Interviewer: What is the target?

Designer: It is a putative pre-16S rRNA nuclease from an Actinomycetota bacterium, possibly just one domain of the protein.

Interviewer: And the site?

Designer: It spans loops, strands and helices, with exposed hydrophobic side chains among charged ones. A 67-residue minibinder lays two helices against it. Every structure and outcome here is a computed prediction, untested by experiment.

Interviewer: The target sequence is: MSLPSGRRLAIDFGQVRSGIAISDALGMIATPLETIDTPKLLARIGELAREFDLHTIYLGLPTHLSGSEGESARLVRHFADQLVEQKIAPIFLVDERLSSKSAEQSKGMVERFGIDAVAAAHILDFALTGERNTGKRFGEAVNA

The starting binder, our first baseline, is: VKSIEELIEEEAEDVVSQYMKFLRYEFEEEGREPSPERLERMRRKLRKIILARMRRLVREWREAARQ

This is the structural model for those sequences.
Amino acid sequence: MSLPSGRRLAIDFGQVRSGIAISDALGMIATPLETIDTPKLLARIGELAREFDLHTIYLGLPTHLSGSEGESARLVRHFADQLVEQKIAPIFLVDERLSSKSAEQSKGMVERFGIDAVAAAHILDFALTGERNTGKRFGEAVNA
Amino acid sequence: VKSIEELIEEEAEDVVSQYMKFLRYEFEEEGREPSPERLERMRRKLRKIILARMRRLVREWREAARQ
């Protein structure tokens, strides 16, 4: 089995500001990239797609502990629908309830970054771990 | 054709550079830019951590593929 190539991107979507994280080209390590005004997010992802060979885009999906979805999740799903129409890379949703354990473990290094970009890095690290466990993209696929 | 170790070193350097770029941006935005000497110490420590982690992850990936 060969190492999958291409960078993975992860988004911590917020109504005002969103965090972006990116992986190395081998898909091993998540790195925070930036925090951006959310209205500029779609265009910024397009810019990143022209700069890098993107393998997958992961979007954090905020859910209640019960598993139900509120207004924040609806906004994320709406953005996911817009993003998939750009035909940049496969889009997968990542349950944010699961990524918070990873955030706790890296807290000492993480608090020196911006909160939004740091959350995106934890989402991506969790997704990359899932990829290594199964050999497949992690989370829920977003279909056009 | 690059060896696996060469690929690890190249990708680790890319990760370290991106991480340092993000840290510098955050420090600058807060008005707390560290000295060049302190940044270099931070970079060396970060590089050691990233290399160790990437070597471990790539080794585990290759071992899993043999099963």

Round one makes two substitutions in the binder, F22→A and L57→K. What happens?

Designer: Predicted binding is much weaker. In the baseline, F22 on the first helix rests on target P32, while L57 on the second lies against target M28 and R132. Alanine removes the ring, and lysine brings a positive charge toward an arginine. Either could hurt, and the variant has no reliable pose to tell them apart.

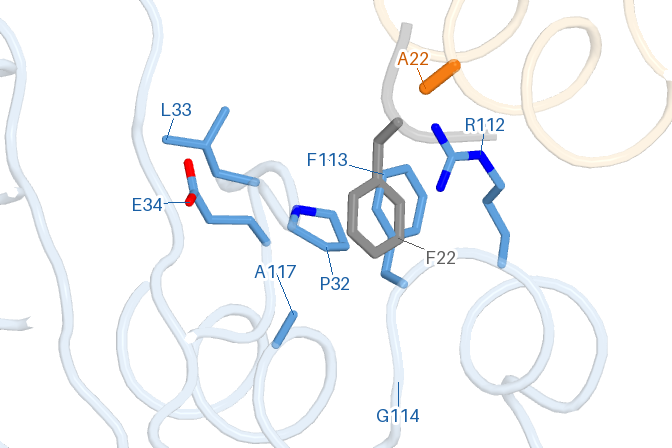
F22→A near target P32, L33 and F113, with the old side chain gray, the new one orange and target residues blue. In every panel, a dashed line is a polar contact in that particular model; the text counts only contacts that most of the models share.

Interviewer: Round two tries F22→I with L57→E.

Designer: This pair is also predicted to bind much worse. Glutamate could in principle pair with target R132, but it gives up leucine's nonpolar contact with M28, and isoleucine has no flat face for target P32. Where the new side chains would sit is uncertain.

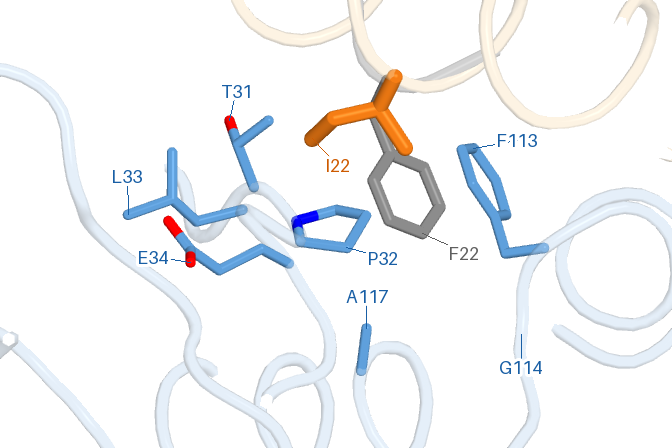
F22→I overlaid on the baseline pose, near target T31, P32 and F113.

Interviewer: What about W61→L in round three?

Designer: It is predicted to weaken binding. W61, late in the second helix, covers target M1, L3, P4 and M28. No dependable pose emerges with leucine, which is hydrophobic but probably too small to span that patch.

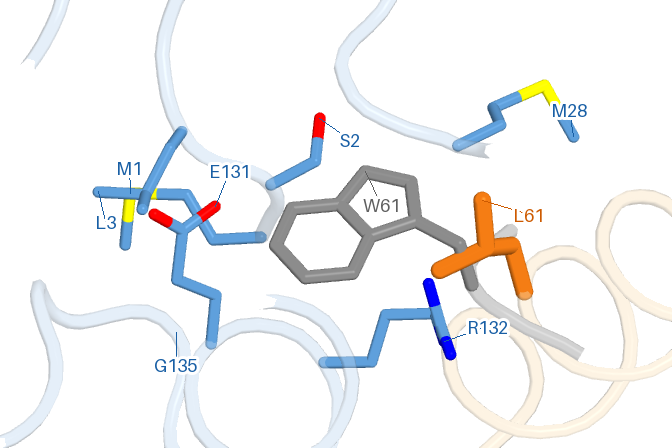
W61→L beside target M1, L3 and M28.

Interviewer: Round four is E11→L.

Designer: The predicted effect is strongly negative. E11, in the first helix, sits near the like charge of target D24, so replacing it might look attractive. But it also hydrogen-bonds to the backbone of target A25 and lies against A25 and L26. Leucine's side chain cannot make that bond, which may be why the binder no longer settles into a clear position.

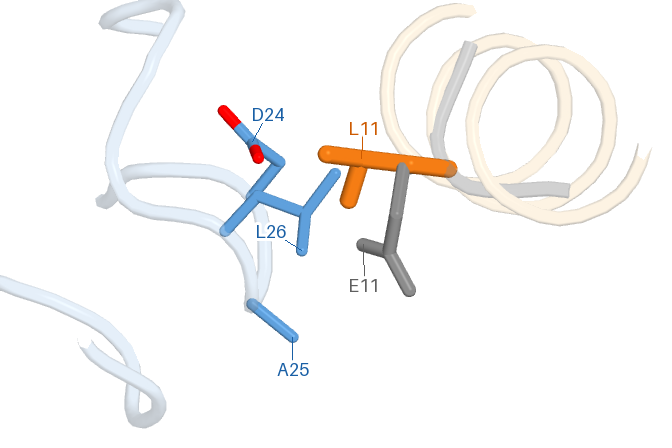
E11→L superimposed on the baseline pose, with target D24, A25 and L26.

Interviewer: Round five combines V15→R and F22→I.

Designer: The variant is predicted to bind far more weakly. V15, in the first helix, tucks against target D24 and I29. Arginine might complement the aspartate, but it is long for a space that valine fills. With the ring on target P32 also gone and the pose unresolved, the blame cannot be divided.

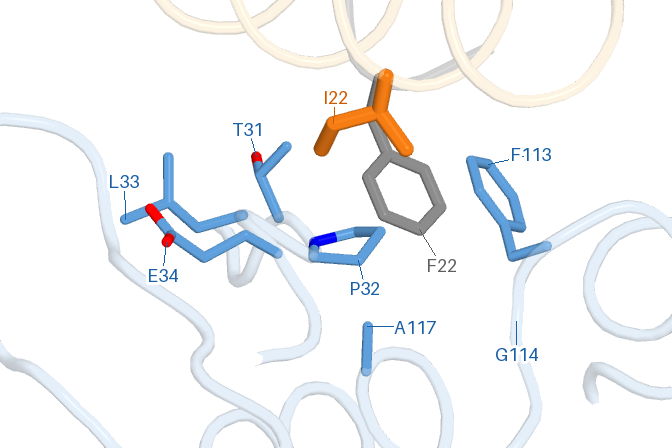
F22→I placed on the baseline pose, near target P32, L33 and F113.

Interviewer: And S17→N with F22→G in round six?

Designer: Predicted binding is weaker. S17, also in the first helix, has no lasting contact with the target. Glycine removes the side chain that meets target P32 and tends to loosen helices, so it is the likelier cause, although the pair gives no trustworthy pose to support that.

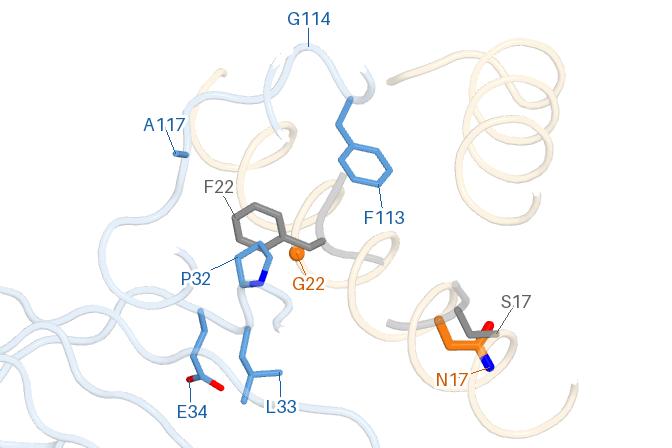
F22→G and S17→N, with target P32, L33 and F113.

Interviewer: Round seven pairs F22→L with L46→R.

Designer: That is predicted to bind worse. Leucine keeps position 22 hydrophobic but offers target P32 no ring. L46, in the second helix, only grazes target M109, and arginine puts a charge near that nonpolar residue. The docking is uncertain, and either change could contribute.

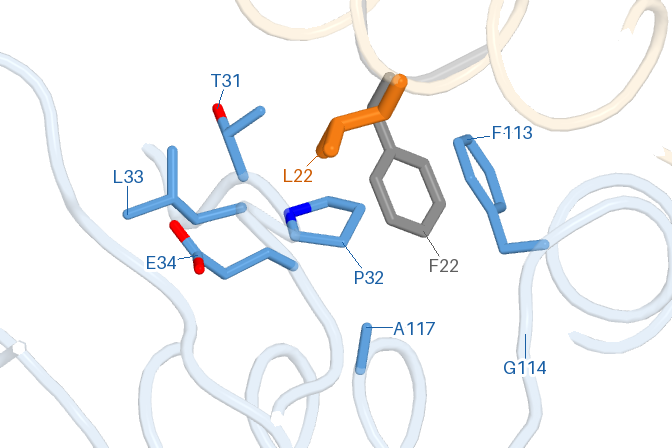
F22→L laid over the baseline pose, near target T31, P32 and F113.

Interviewer: Round eight takes F22→I alone.

Designer: By itself it is predicted to weaken binding greatly, with no convincing pose. Aromatic rings stack well on proline, and a branched aliphatic side chain probably cannot cover target P32 in the same way. This substitution could account for rounds two and five, so they say little about L57→E or V15→R.

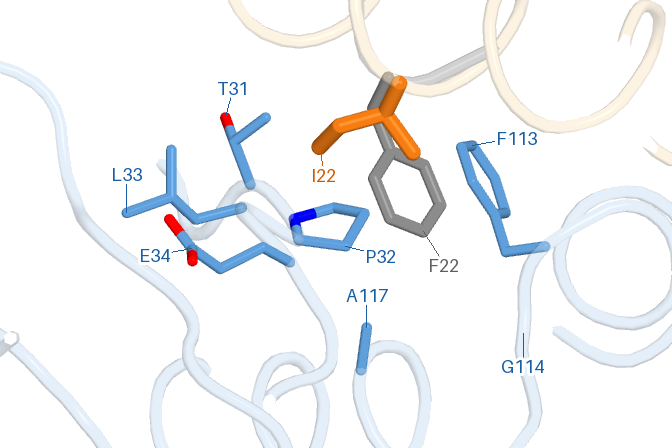
F22→I shown on the baseline pose, with target P32, E34 and A117.

Interviewer: What does W61→N do in round nine?

Designer: Its predicted effect is negative, and the binder's placement becomes unclear. Asparagine is small and polar, a poor match for target M1, L3, P4 and M28. Together with the leucine result, this suggests the patch prefers a broad ring.

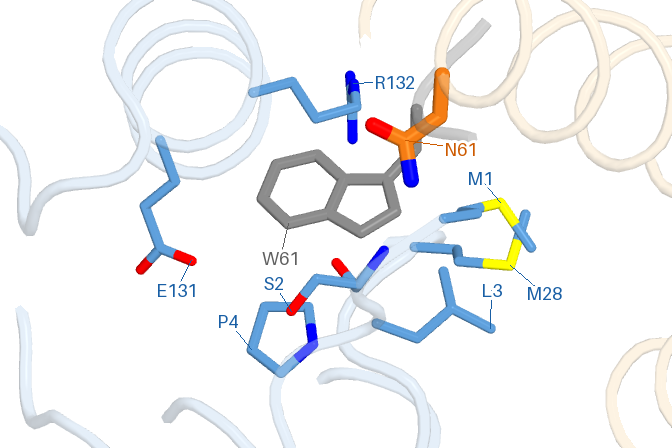
W61→N near target L3, P4 and M28.

Interviewer: Round ten has F22→R and W61→Y.

Designer: Predicted binding is far weaker. Tyrosine keeps a ring available for target L3, P4 and M28, whereas arginine trades the ring on target P32 for a flexible, charged chain. I suspect position 22, but with both changed and no firm pose, tyrosine cannot be judged.

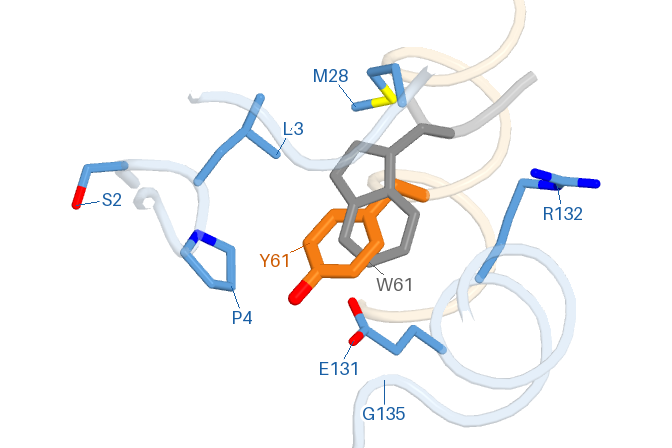
W61→Y beside target L3, P4 and M28.

Interviewer: Round eleven is Q67→L.

Designer: This one is predicted to bind much better, and it becomes the baseline. Position 67 is the binder's loop-like C-terminal end, where neither glutamine nor leucine makes steady contact with the target. Elsewhere, binder L46 now packs against target M109. The effect may be indirect, and the contacts do not explain its size.

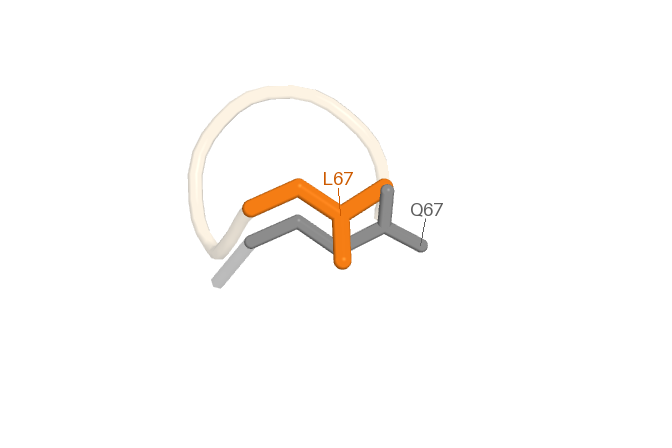
Q67→L, with no target residue close enough to be drawn.

Interviewer: Round twelve adds Y25→H and E26→Y to that baseline.

Designer: The predicted effect is strongly negative, and the pose is no longer well defined. Both lie in the first helix, where Y25 just brushes target R17 and T35, and E26 has no consistent target contact. Such light involvement does not explain the loss.

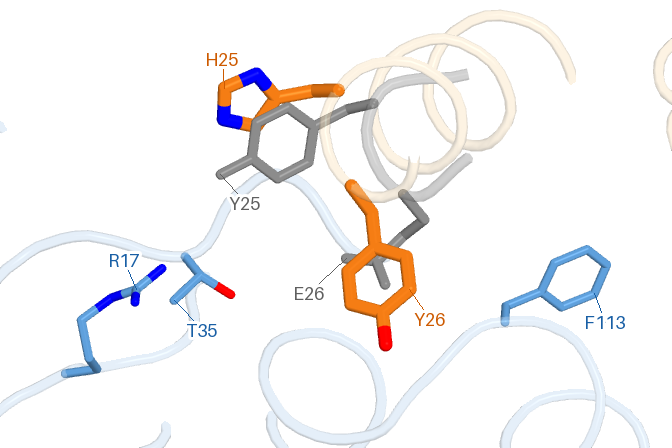
Y25→H and E26→Y, with target R17, T35 and F113.

Interviewer: What about M54→L and L57→Y in round thirteen?

Designer: They are predicted to weaken binding sharply. M54, in the second helix, fits against target D24, M28 and I29, and L57 meets target M28 and R132. Branched leucine and bulky tyrosine may crowd this shared surface. That remains an inference, since neither is isolated and no clear pose forms.

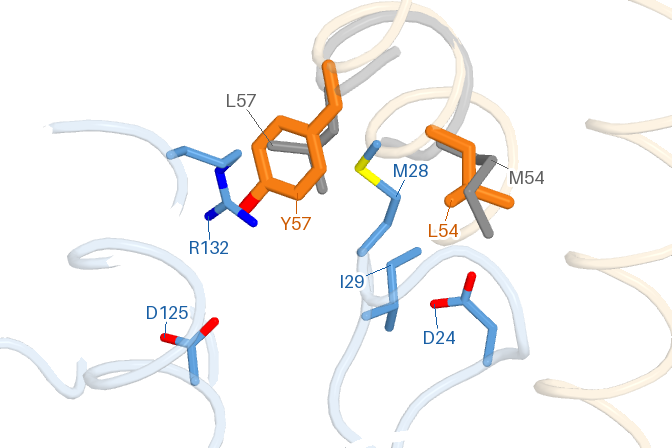
M54→L and L57→Y overlaid on the baseline pose, near target D24, M28, I29 and R132.

Interviewer: Round fourteen is Y19→K.

Designer: It is predicted to bind much more weakly. In the baseline, Y19 on the first helix hydrogen-bonds to the backbone of target A30 and lies against T31, P32 and M109. Lysine gives no reliable pose, probably because it cannot supply both a broad packing surface and a rigidly placed hydroxyl.

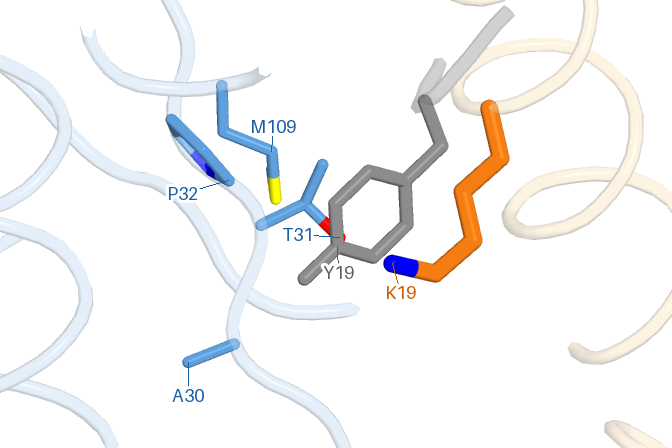
Y19→K among target A30, T31, P32 and M109.

Interviewer: And L7→P in round fifteen?

Designer: Predicted binding is much weaker, with the placement left in doubt. L7 makes only glancing contact with target L3, so there is little packing to lose. More likely, proline disrupts the first helix a turn before E11, since it lacks the backbone amide hydrogen that a helix uses.

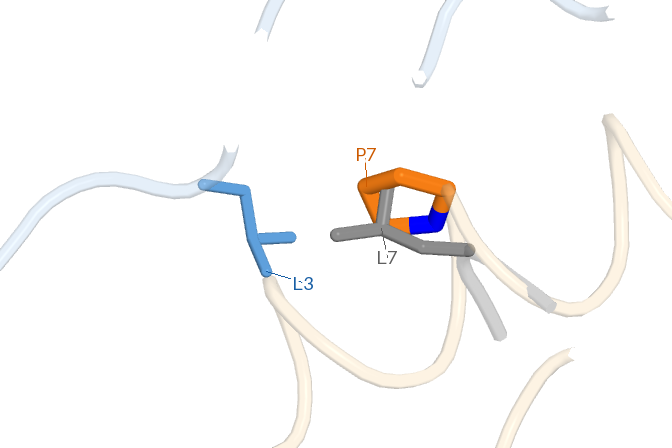
L7→P next to target L3.

Interviewer: Round sixteen tries E26→Y alone.

Designer: It is predicted to bind far worse, enough that it could account for round twelve. E26 has no steady partner on the target and the variant has no dependable pose, so the contacts offer no explanation. A position without visible contacts is not necessarily free to change.

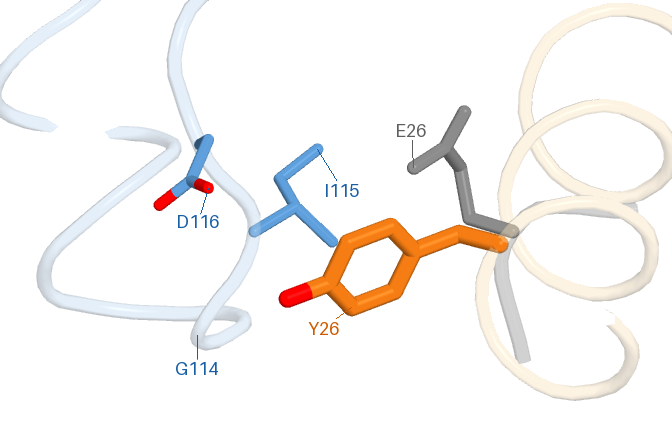
E26→Y superimposed on the baseline pose, near target G114, I115 and D116.

Interviewer: Round seventeen brings Y25→Q and K45→Y.

Designer: The predicted effect is negative. Q25 skims target L33 in place of R17 and T35. In the second helix, K45 hardly reaches target F113, whereas Y45 lies against G108, M109, R112 and F113. Binder F27 also gains target I115, binder I49 gains target Q105, and binder R38 hydrogen-bonds to the backbone of target F113.

However, binder Y19 loses target M109, and binder W61 loses target P4 and M28. The binder seems to shift toward one end of the site, and the new contacts apparently do not repay what the aromatic anchors give up.

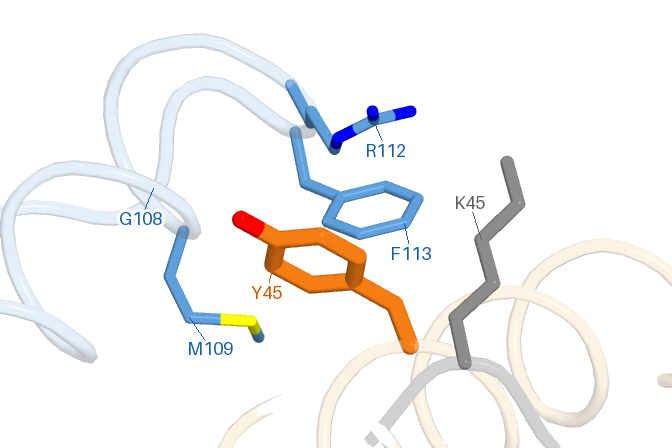
K45→Y with target G108, M109, R112 and F113.

Interviewer: What about L7→I with W61→Y in round eighteen?

Designer: The pair is predicted to strengthen binding, and both join Q67→L in the baseline. Where L7 only grazed target L3, I7 packs against L3 and L26. Y61 keeps tryptophan's contacts with target L3, P4 and M28, consistent with a preference for a ring there. The added packing at position 7 is a plausible source of the gain, but neither substitution is tested alone.

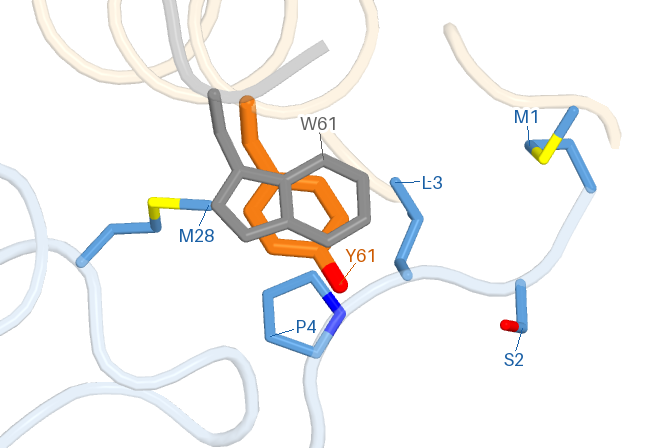
W61→Y near target M1, L3, P4 and M28.

Interviewer: Round nineteen is Y25→H with L46→I.

Designer: Predicted binding is far weaker, and the baseline stays. Y25 has no steady target contact in this baseline, while L46 rests on target F113. Isoleucine branches closer to the backbone and may fit there less well. Still, the pose is unresolved, and Y25→H is never tested alone, so either could be responsible.

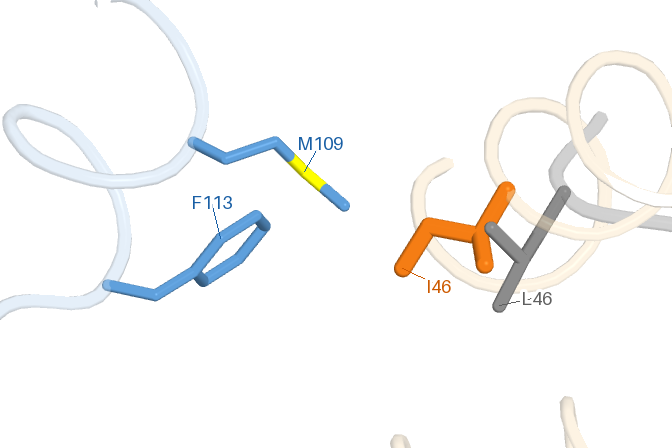
L46→I beside target M109 and F113.

Interviewer: Which design is best overall?

Designer: The one from round eighteen, carrying L7→I, W61→Y and Q67→L. It is predicted to bind much more tightly than the start, with a confidently modelled interface. Its sequence is: VKSIEEIIEEEAEDVVSQYMKFLRYEFEEEGREPSPERLERMRRKLRKIILARMRRLVREYREAARL

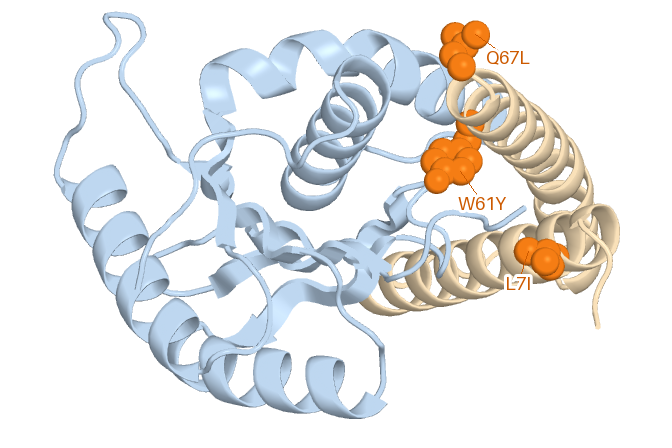
The final complex, with the target pale blue, the binder pale orange and the side chains that differ from the start as orange spheres.

Interviewer: So what does this target want from a binder?

Designer: The predictions favor aromatic rings at binder positions 19 and 22, around target P32, and at 61, over target L3, P4 and M28. Nonpolar side chains fill the rest: I7 on target L3 and L26, V15, I50 and M54 around target I29, L57 on target M28, and L46 and I49 on target F113. Polar contacts help locate the first helix, with binder E11 and Q18 bonding to the target backbone at A25 and P32, and binder D14 forming a salt bridge with target R7.

The predictions also favor leucine at 67 and glutamate over tyrosine at 26, for reasons the contacts do not reveal. They argue against replacing the rings with nonaromatic side chains, trading E11's hydrogen bond for hydrophobicity, putting proline in the first helix, or gaining contacts at one end of the site while loosening the other.